The target is a conserved cupin 2 barrel domain from Eubacteriales bacteria. Its site combines strands bearing hydrophobic side chains, neighbouring helices, and a loop rich in polar residues.

Target sequence: MSIDKWTKVNNELIGENADMFIISSENITVSKFEFRETIDLSTHSHKNEQTTIVVEGEMTIKFGTIEKKMSAGDACIIPANVPHCAKISKVPFKSYDIFHPIREDFTNKIGK

The binder is an antibody Fv with a heavy chain (HC) and a light chain (LC), each numbered sequentially.

Starting sequences: VH: QVQLVQSGAEVKKPGASVKLSCKASGYRFRRYPMNWVRQAPGQGLEWIGRIDLFFGTISYAQKFQGRATLTADESTSTAYMELSSLRSEDTAVYFCARLKPSLKNDYFDYWGQGTLVTVSS VL: DIQMTQSPSSLSASVGDRVTITCRASQSVVTFLNWYQQKPGKAPKLLIYAADNLQSGVPSRFSGSGSGTDFTLTISSLQPEDFATYYCQQAYDPPLTFGQGTKVEIK

Modelled complex:
């Protein structure tokens, strides 16, 4: 009997002040972010629909004309192909991002 | 003090490859995506792609997909851009540029000095 | 991809003139629009970010305006050091794209 386990993404991707972990199935990628200092995240888009759930700390996410400050218990859904950026403004910060379809770019980083 | 120092000029023949470097200093390398922009003689600026070490993602303009390869070495704070199957149209100054993310807007706040790549037979 | 078109492609002006350069996006970039100045043999330098925010150290004679698809860079009183090429650049949706440039020359 086994359960799926979080796989830590290589430190060279995030460095010592943050950690990223992933679990990926055939249809969904879940990433877990843990960050120990504030950061501004650049605008990007991807084909994957993204649900972001904040567990601890605060972030502001911006997409289209929407700007939403999020703290523990808050969630938002970013539609596929919509440009979005974020600011992590209160640490320690923890969140989950859920993607459909899978983030092949993330899973390729943790391959063999 | 933020600095981006690029490798020296290159002269190449058509069909060859070139790998350019951009050494960053004065800031936390992984916190800012590194971008590559080129400028052919007498022409405008053209974005090639970026490497975002925070997300572990690399993106390219469609024109360069399959020919450009972006890499980075965090231990030396150095970004690299390799361009293969060179043609005379690839003659240009190649810049690295740091992207500063912001909720208002992302922008290129620091640029390298540029590297001239000349492709001639 | 979002295409950026600048107008005019070049202009001649005298010291003290008011100069206006326009930039049109092929689709809305909201206010995610930057302006850069480039002198011959040099890397570009940021002037304006997010349509109308003046970068630190940039003289107040530079200003930006606009949103959506239409943007303007204005130099209220042209100085000798302002003869350069100016580029707009959208930062809304990668690939990040530039206008073709506007060369400002001394008359």
């Amino acid at each position: 009997m086994s359960i799926d386990k979080w796989t830590k993404v290589n430190n060279e991707l995030i460095g010592e002040n943050a950690d990223m972990f992933i679990i990926s199935s055939e249809n969904i990628t879940v990433s877990k972010f843990e960050f120990r200092e504030t950061i501004d995240l650049s605008t990007h888009s991807h084909k994957n629909e993204q649900t972001t759930i904040v567990v601890e700390g605060e972030m502001t996410i911006k997409f289209g004309t929407i700007e939403k400050k999020m703290s523990a218990g808050d969630a938002c859904i970013i539609p596929a192909n919509v440009p979005h950026c974020a600011k992590i403004s209160k640490v320690p910060f923890k969140s989950y991002d859920i993607f459909h379809p899978i983030r092949e770019d993330f899973t390729n980083k943790i391959g063999k | 003090q933020v600095q981006l120092v690029q490798s020296g000029a290159e002269v190449k023949k058509p069909g060859a490859s070139v790998k350019l470097s951009c050494k960053a200093s004065g800031y936390r390398f992984r916190r800012y995506p590194m971008n590559w922009v080129r400028q052919a003689p007498g022409q405008g600026l053209e974005w090639i792609g970026r490497i975002d070490l925070f997300f572990g993602t690399i993106s390219y303009a469609q024109k360069f997909q399959g020919r450009a390869t972006l890499t980075a070495d965090e231990s030396t704070s150095t970004a690299y851009m390799e361009l293969s199957s060179l043609r005379s149209e690839d003659t240009a100054v190649y810049f690295c540029a740091r992207l500063k993310p912001s909720l208002k807007n992302d922008y290129f706040d620091y640029w390298g000095q540029g590297t001239l790549v000349t492709v001639s037979s | 991809d979002i295409q950026m078109t600048q107008s005019p492609s070049s202009l001649s002006a005298s010291v003290g003139d008011r100069v206006t350069i326009t930039c049109r996006a092929s689709q809305s970039v909201v206010t995610f629009l930057n302006w850069y100045q480039q002198k011959p043999g040099k890397a570009p330098k940021l002037l304006i970010y997010a349509a109308d925010n003046l970068q630190s150290g940039v003289p107040s004679r530079f200003s930006g305006s606009g949103s959506g698809t239409d943007f303007t860079l204005t130099i209220s009183s042209l100085q000798p050091e302002d003869f350069a090429t100016y580029y707009c650049q959208q930062a809304y949706d990668p690939p990040l794209t530039f206008g073709q440039g506007t060369k400002v020359e001394i008359k």

All structures and binding effects here are computed, not measured. Each round alters the working design, the best one so far.

How does HC Asp52Glu change binding? It is predicted to boost it. In CDR-H2, aspartate only grazes target Ser42, whereas glutamate hydrogen-bonds to it, probably because the extra methylene gives the same charge more reach. The substitution is kept.

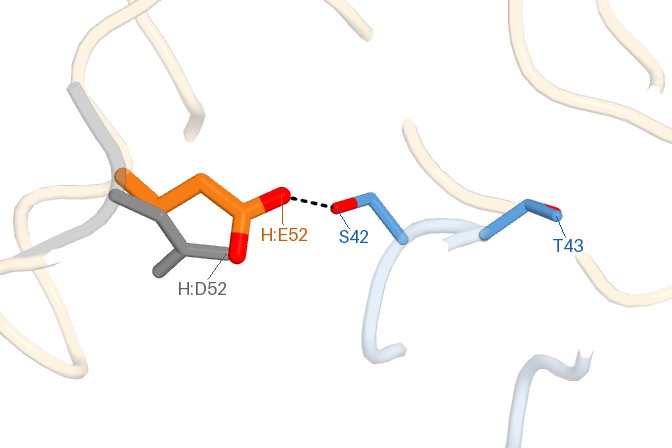
HC Asp52Glu beside target Ser42 and Thr43, with the old side chain gray, the new orange and the target blue. Dashes in these pictures mark polar contacts in a single prediction; the discussion ignores those that don't recur across predictions.

Is HC Leu53Arg + Phe55Pro deleterious? No, it is modelled as advantageous. HC Arg53 only brushes target Leu13 and Ile14, where leucine rested against Leu13. HC Pro55 keeps target Phe33 and gives up Phe35 and Leu41, but its backbone bonds to Lys109. HC Phe54 gains target Ile14 and Phe33, while HC Arg31 loses target Ile39. The loop may be settling differently, though neither substitution can be credited alone. Both carry forward.

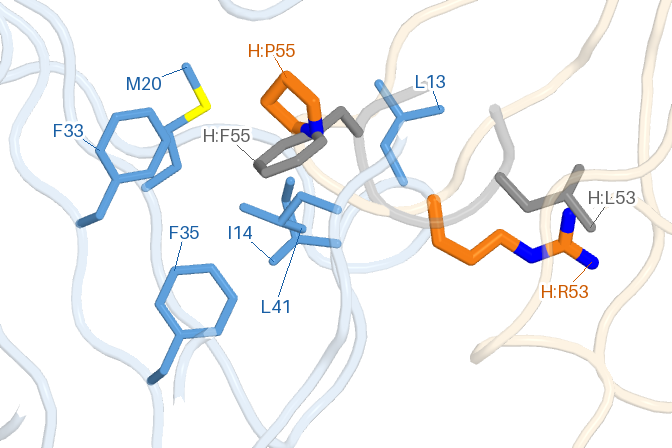
HC Leu53Arg + Phe55Pro among target Leu13, Ile14, Phe33, Phe35 and Leu41.

Does HC Arg50Phe disrupt association? Yes, in the prediction it does. This CDR-H2 arginine hydrogen-bonds to the backbone of target Thr43, while phenylalanine merely skims Ser42. A bulky nonpolar ring probably suits this polar loop poorly, and arginine stays.

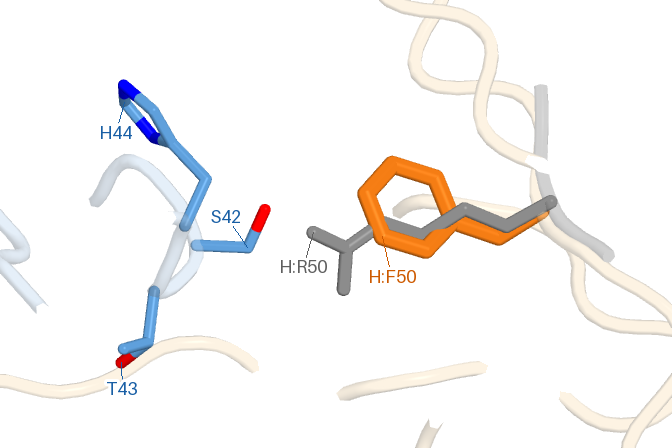
HC Arg50Phe near target Ser42, Thr43 and His44.

Does HC Arg30Ser + LC Tyr92Asp + Asp93Arg + Pro94Arg affect binding? It seems to: predicted binding weakens greatly. Beforehand, HC Arg30 in CDR-H1 meets target Gly15, and the three CDR-L3 residues engage target Pro83, Ser45 and His44. The variant cannot be placed reliably, so the cause is unresolved and the set is dropped.

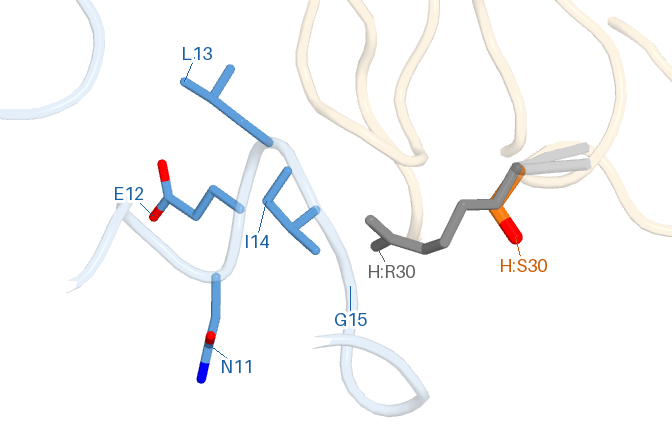
HC Arg30Ser, overlaid on the earlier pose, near target Leu13, Ile14 and Gly15.

Tighter or looser after HC Leu103Thr? Far looser, by prediction. This CDR-H3 leucine lies against target Thr60, Ala86 and Lys87, with a backbone bond to Lys62. No dependable complex emerges with threonine, whose short, beta-branched side chain may fit these strands badly. Leucine remains.

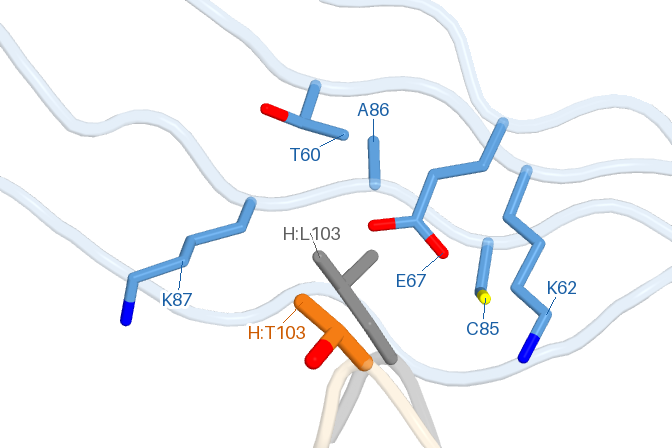
HC Leu103Thr, overlaid on the earlier pose, near target Thr60, Lys62, Ala86 and Lys87.

What does HC Arg50Ser + Pro55Asp + Pro101Met + Leu103Glu do? It severely erodes computed binding. The original residues touch target Thr43, Phe33, Asp40 and Lys62, respectively, among others, so much of the interface changes at once. With the variant's placement uncertain, no single cause stands out, and none of it is kept.

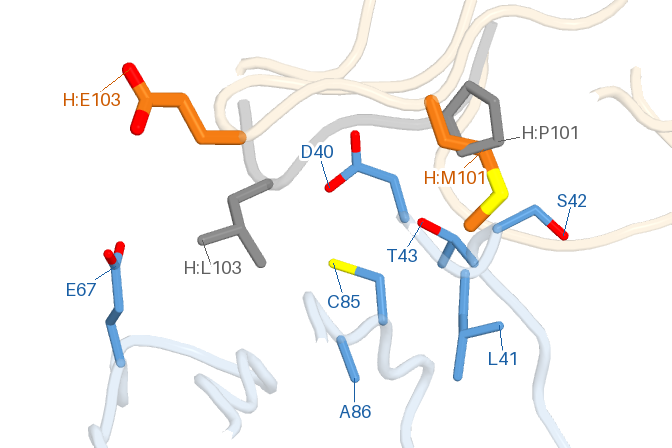
HC Pro101Met + Leu103Glu, overlaid on the earlier pose, near target Asp40, Ser42, Glu67 and Ala86.

Is HC Phe29Leu + Arg30Leu + Arg31Lys + Asn105Ser harmful? No, it is predicted to help. HC positions 29 and 105 make no stable contact before or after. HC Leu30 trades target Gly15 for a light touch on Leu13, and HC Lys31 loses arginine's salt bridge to target Glu37 and bond to Thr38. Elsewhere, HC Ile51, Arg53 and Pro55 gain packing against target Leu13, Ile14 and Phe106, respectively, while HC Pro101 loses target Leu41. The benefit may therefore be indirect. All four join the working design.

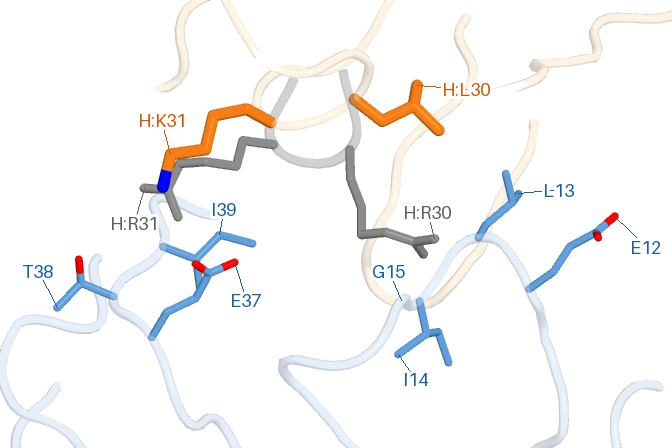
HC Arg30Leu + Arg31Lys near target Leu13, Gly15, Glu37 and Thr38.

Does HC Pro101Lys disrupt association? Yes, the modelled disruption is large. This CDR-H3 proline sits against target Asp40 and Ser42, and lysine yields no trustworthy arrangement despite the acid nearby. The compact, rigid ring may matter more than a complementary charge, and it is retained.

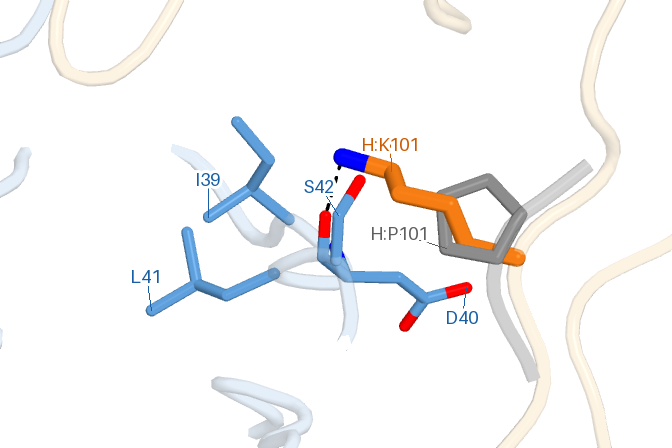
HC Pro101Lys beside target Asp40, Leu41 and Ser42.

Does HC Phe54Tyr + Pro101Val + Asp106Leu + LC Tyr92His make a difference? Apparently so: expected binding falls sharply. HC Phe54 normally meets the hydrophobic patch around target Phe35, HC Pro101 and Asp106 meet the polar loop, and LC Tyr92 meets target Pro83. The new complex is too uncertain to apportion blame, and the set is discarded.

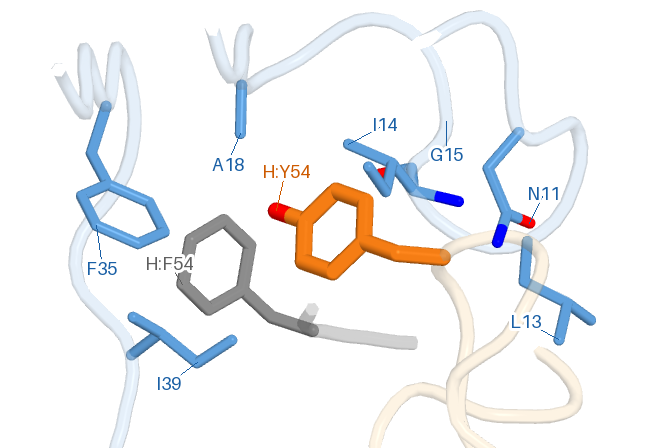
HC Phe54Tyr, overlaid on the earlier pose, near target Ile14, Ala18 and Phe35.

Tighter or looser after HC Thr57Glu? Neither, really, in the prediction. This CDR-H2 threonine only brushes target Leu13 and Lys109. Glutamate lands near the like charge of target Asp105 at no evident cost, which suggests a peripheral position. Threonine stays.

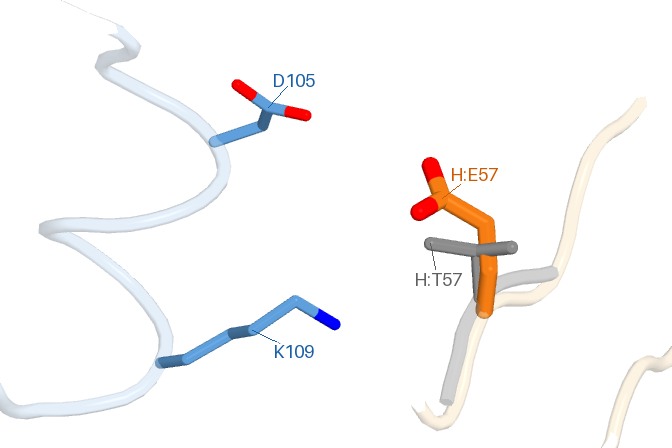
HC Thr57Glu near target Asp105 and Lys109.

How does HC Arg50Ser + Phe54Met + Pro55Ile + Leu103Glu change binding? It leaves computed binding about as is. HC Ser50 loses the bonds to target Ser42 and Thr43. HC Glu103 keeps its backbone bond to target Lys62 but sheds leucine's packing and approaches acidic Glu67. Contacts with target Asn11 and Leu13 also go. In return, HC Met54 bonds backbone to backbone with target Gly15, HC Ile55 covers target Phe33, Phe35 and Leu41, and HC Lys31 pairs with target Glu37. Gains may offset losses, and the working design stands.

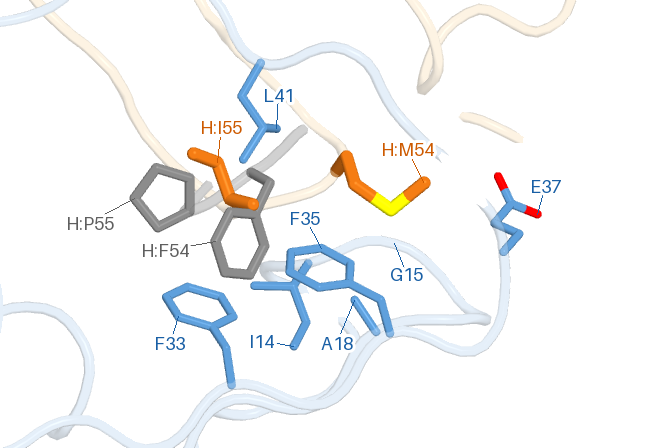
HC Phe54Met + Pro55Ile among target Gly15, Phe33, Phe35 and Leu41.

Is HC Leu30Tyr + Pro55Leu deleterious? No, it is modelled as roughly neutral. HC Tyr30 adds hydrogen bonds to target Asn17 and Glu37, and HC Lys31 forms a salt bridge to the latter. HC Leu55 exchanges target Met20 and Phe106 for Phe33, Phe35 and Leu41, keeping the Lys109 bond. Contacts with target Asn11 and Leu13 again disappear, perhaps cancelling the gains. Neither substitution is adopted.

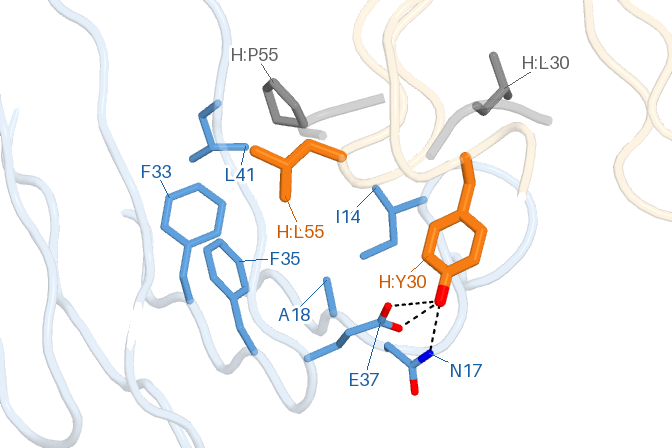
HC Leu30Tyr + Pro55Leu near target Asn17, Phe33, Phe35 and Glu37.

Does HC Leu99Phe disrupt association? Yes, predicted association suffers. Either CDR-H3 side chain hardly reaches target Ser42, but with phenylalanine, HC Arg50 loses its bond to that serine and HC Pro55 leaves target Met20 and Phe106. The larger ring may shift the fit, and leucine is kept.

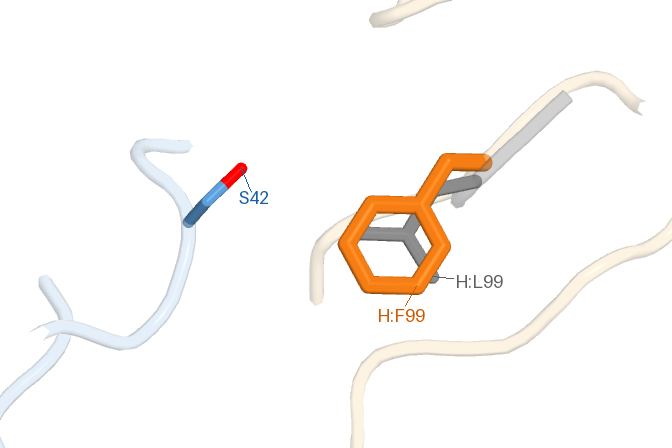
HC Leu99Phe beside target Ser42.

Does HC Pro101Phe + LC Tyr92Phe affect binding? It seems to: modelled binding weakens greatly. LC Phe92 still rests on target Pro83, but HC Phe101 holds target Asp40 without Ser42. HC Arg50 loses its hydrogen bonds and HC Leu103 loses target Lys87, as though the surfaces were wedged apart. The pair is rejected.

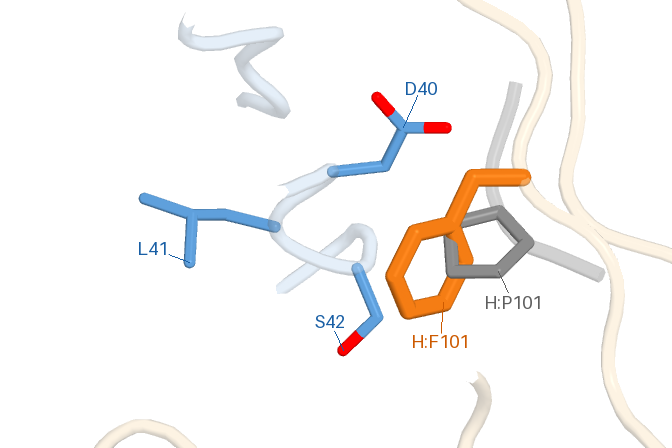
HC Pro101Phe beside target Asp40, Leu41 and Ser42.

Tighter or looser after LC Tyr92Phe alone? Neither, by computation. Both rings lie against target Pro83, so the hydroxyl appears dispensable. This points to HC Pro101Phe as the source of the previous round's loss. Tyrosine remains.

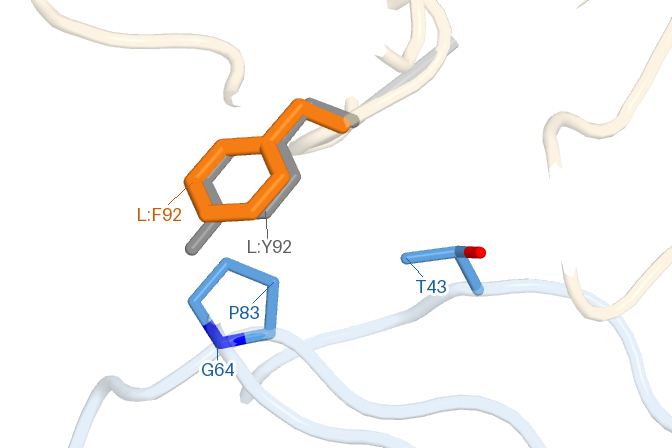
LC Tyr92Phe near target Thr43, Gly64 and Pro83.

What does HC Asp106Ala do? It deeply erodes predicted binding. This CDR-H3 aspartate touches target Ser42 and hydrogen-bonds to both the backbone and side chain of Thr43. Alanine makes no lasting contact, while HC Arg50 loses its bond to target Ser42 and HC Leu103 its packing against target Lys62. The carboxylate probably anchors a wider network, and it stays.

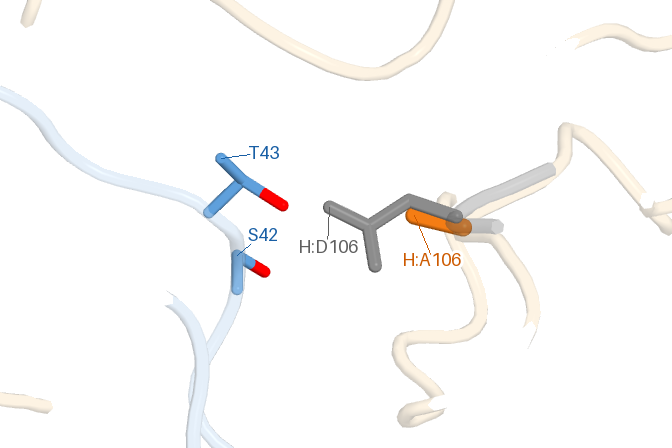
HC Asp106Ala beside target Ser42 and Thr43.

Is HC Phe54Tyr deleterious by itself? No, it is predicted to be about neutral. Tyrosine loses target Ala18 but still covers Phe33, Phe35 and Leu41, so it alone is unlikely to explain the earlier loss in combination. The working design is unchanged.

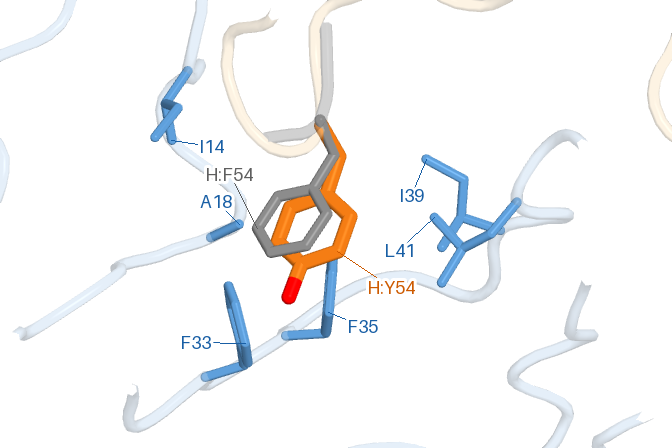
HC Phe54Tyr among target Ala18, Phe33, Phe35 and Leu41.

The best design overall carries HC Phe29Leu + Arg30Leu + Arg31Lys + Asp52Glu + Leu53Arg + Phe55Pro + Asn105Ser, and its predicted binding is far better than at the start.

Final sequences: VH: QVQLVQSGAEVKKPGASVKLSCKASGYRLLKYPMNWVRQAPGQGLEWIGRIERFPGTISYAQKFQGRATLTADESTSTAYMELSSLRSEDTAVYFCARLKPSLKSDYFDYWGQGTLVTVSS VL: DIQMTQSPSSLSASVGDRVTITCRASQSVVTFLNWYQQKPGKAPKLLIYAADNLQSGVPSRFSGSGSGTDFTLTISSLQPEDFATYYCQQAYDPPLTFGQGTKVEIK

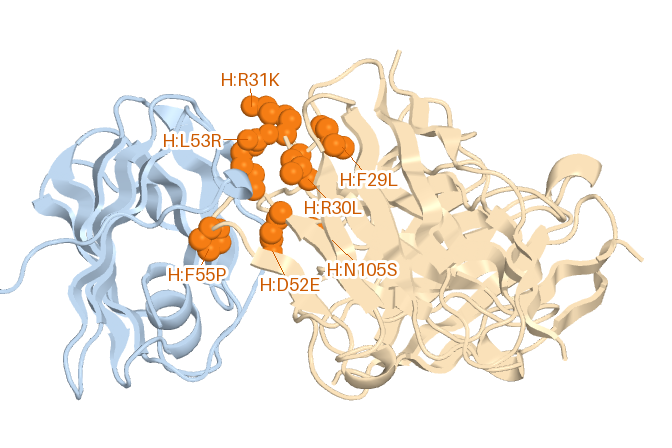
The final complex, with the target pale blue, the binder pale orange and the substituted side chains as orange spheres.

So what does this target want? At target Ser42 and Thr43, the predictions favor hydrogen-bonding partners with enough reach: HC Glu52, Asp106 and Arg50, with a compact proline at HC 101. They favor leucine at HC 103 against the strands around target Ala86, and an aromatic ring at HC 54 over target Phe33, Phe35 and Leu41. HC 55 suits a nonpolar residue whose backbone meets target Lys109, and LC 92 accepts tyrosine or phenylalanine against target Pro83. A salt bridge to target Glu37 appears optional.

The predictions disfavor phenylalanine at HC 50 or 99, threonine at HC 103, and replacing HC Pro101 or Asp106. Context still matters, since HC Ser50 and Glu103 are tolerated alongside HC Met54 and Ile55, and a new contact has to be weighed against those lost elsewhere.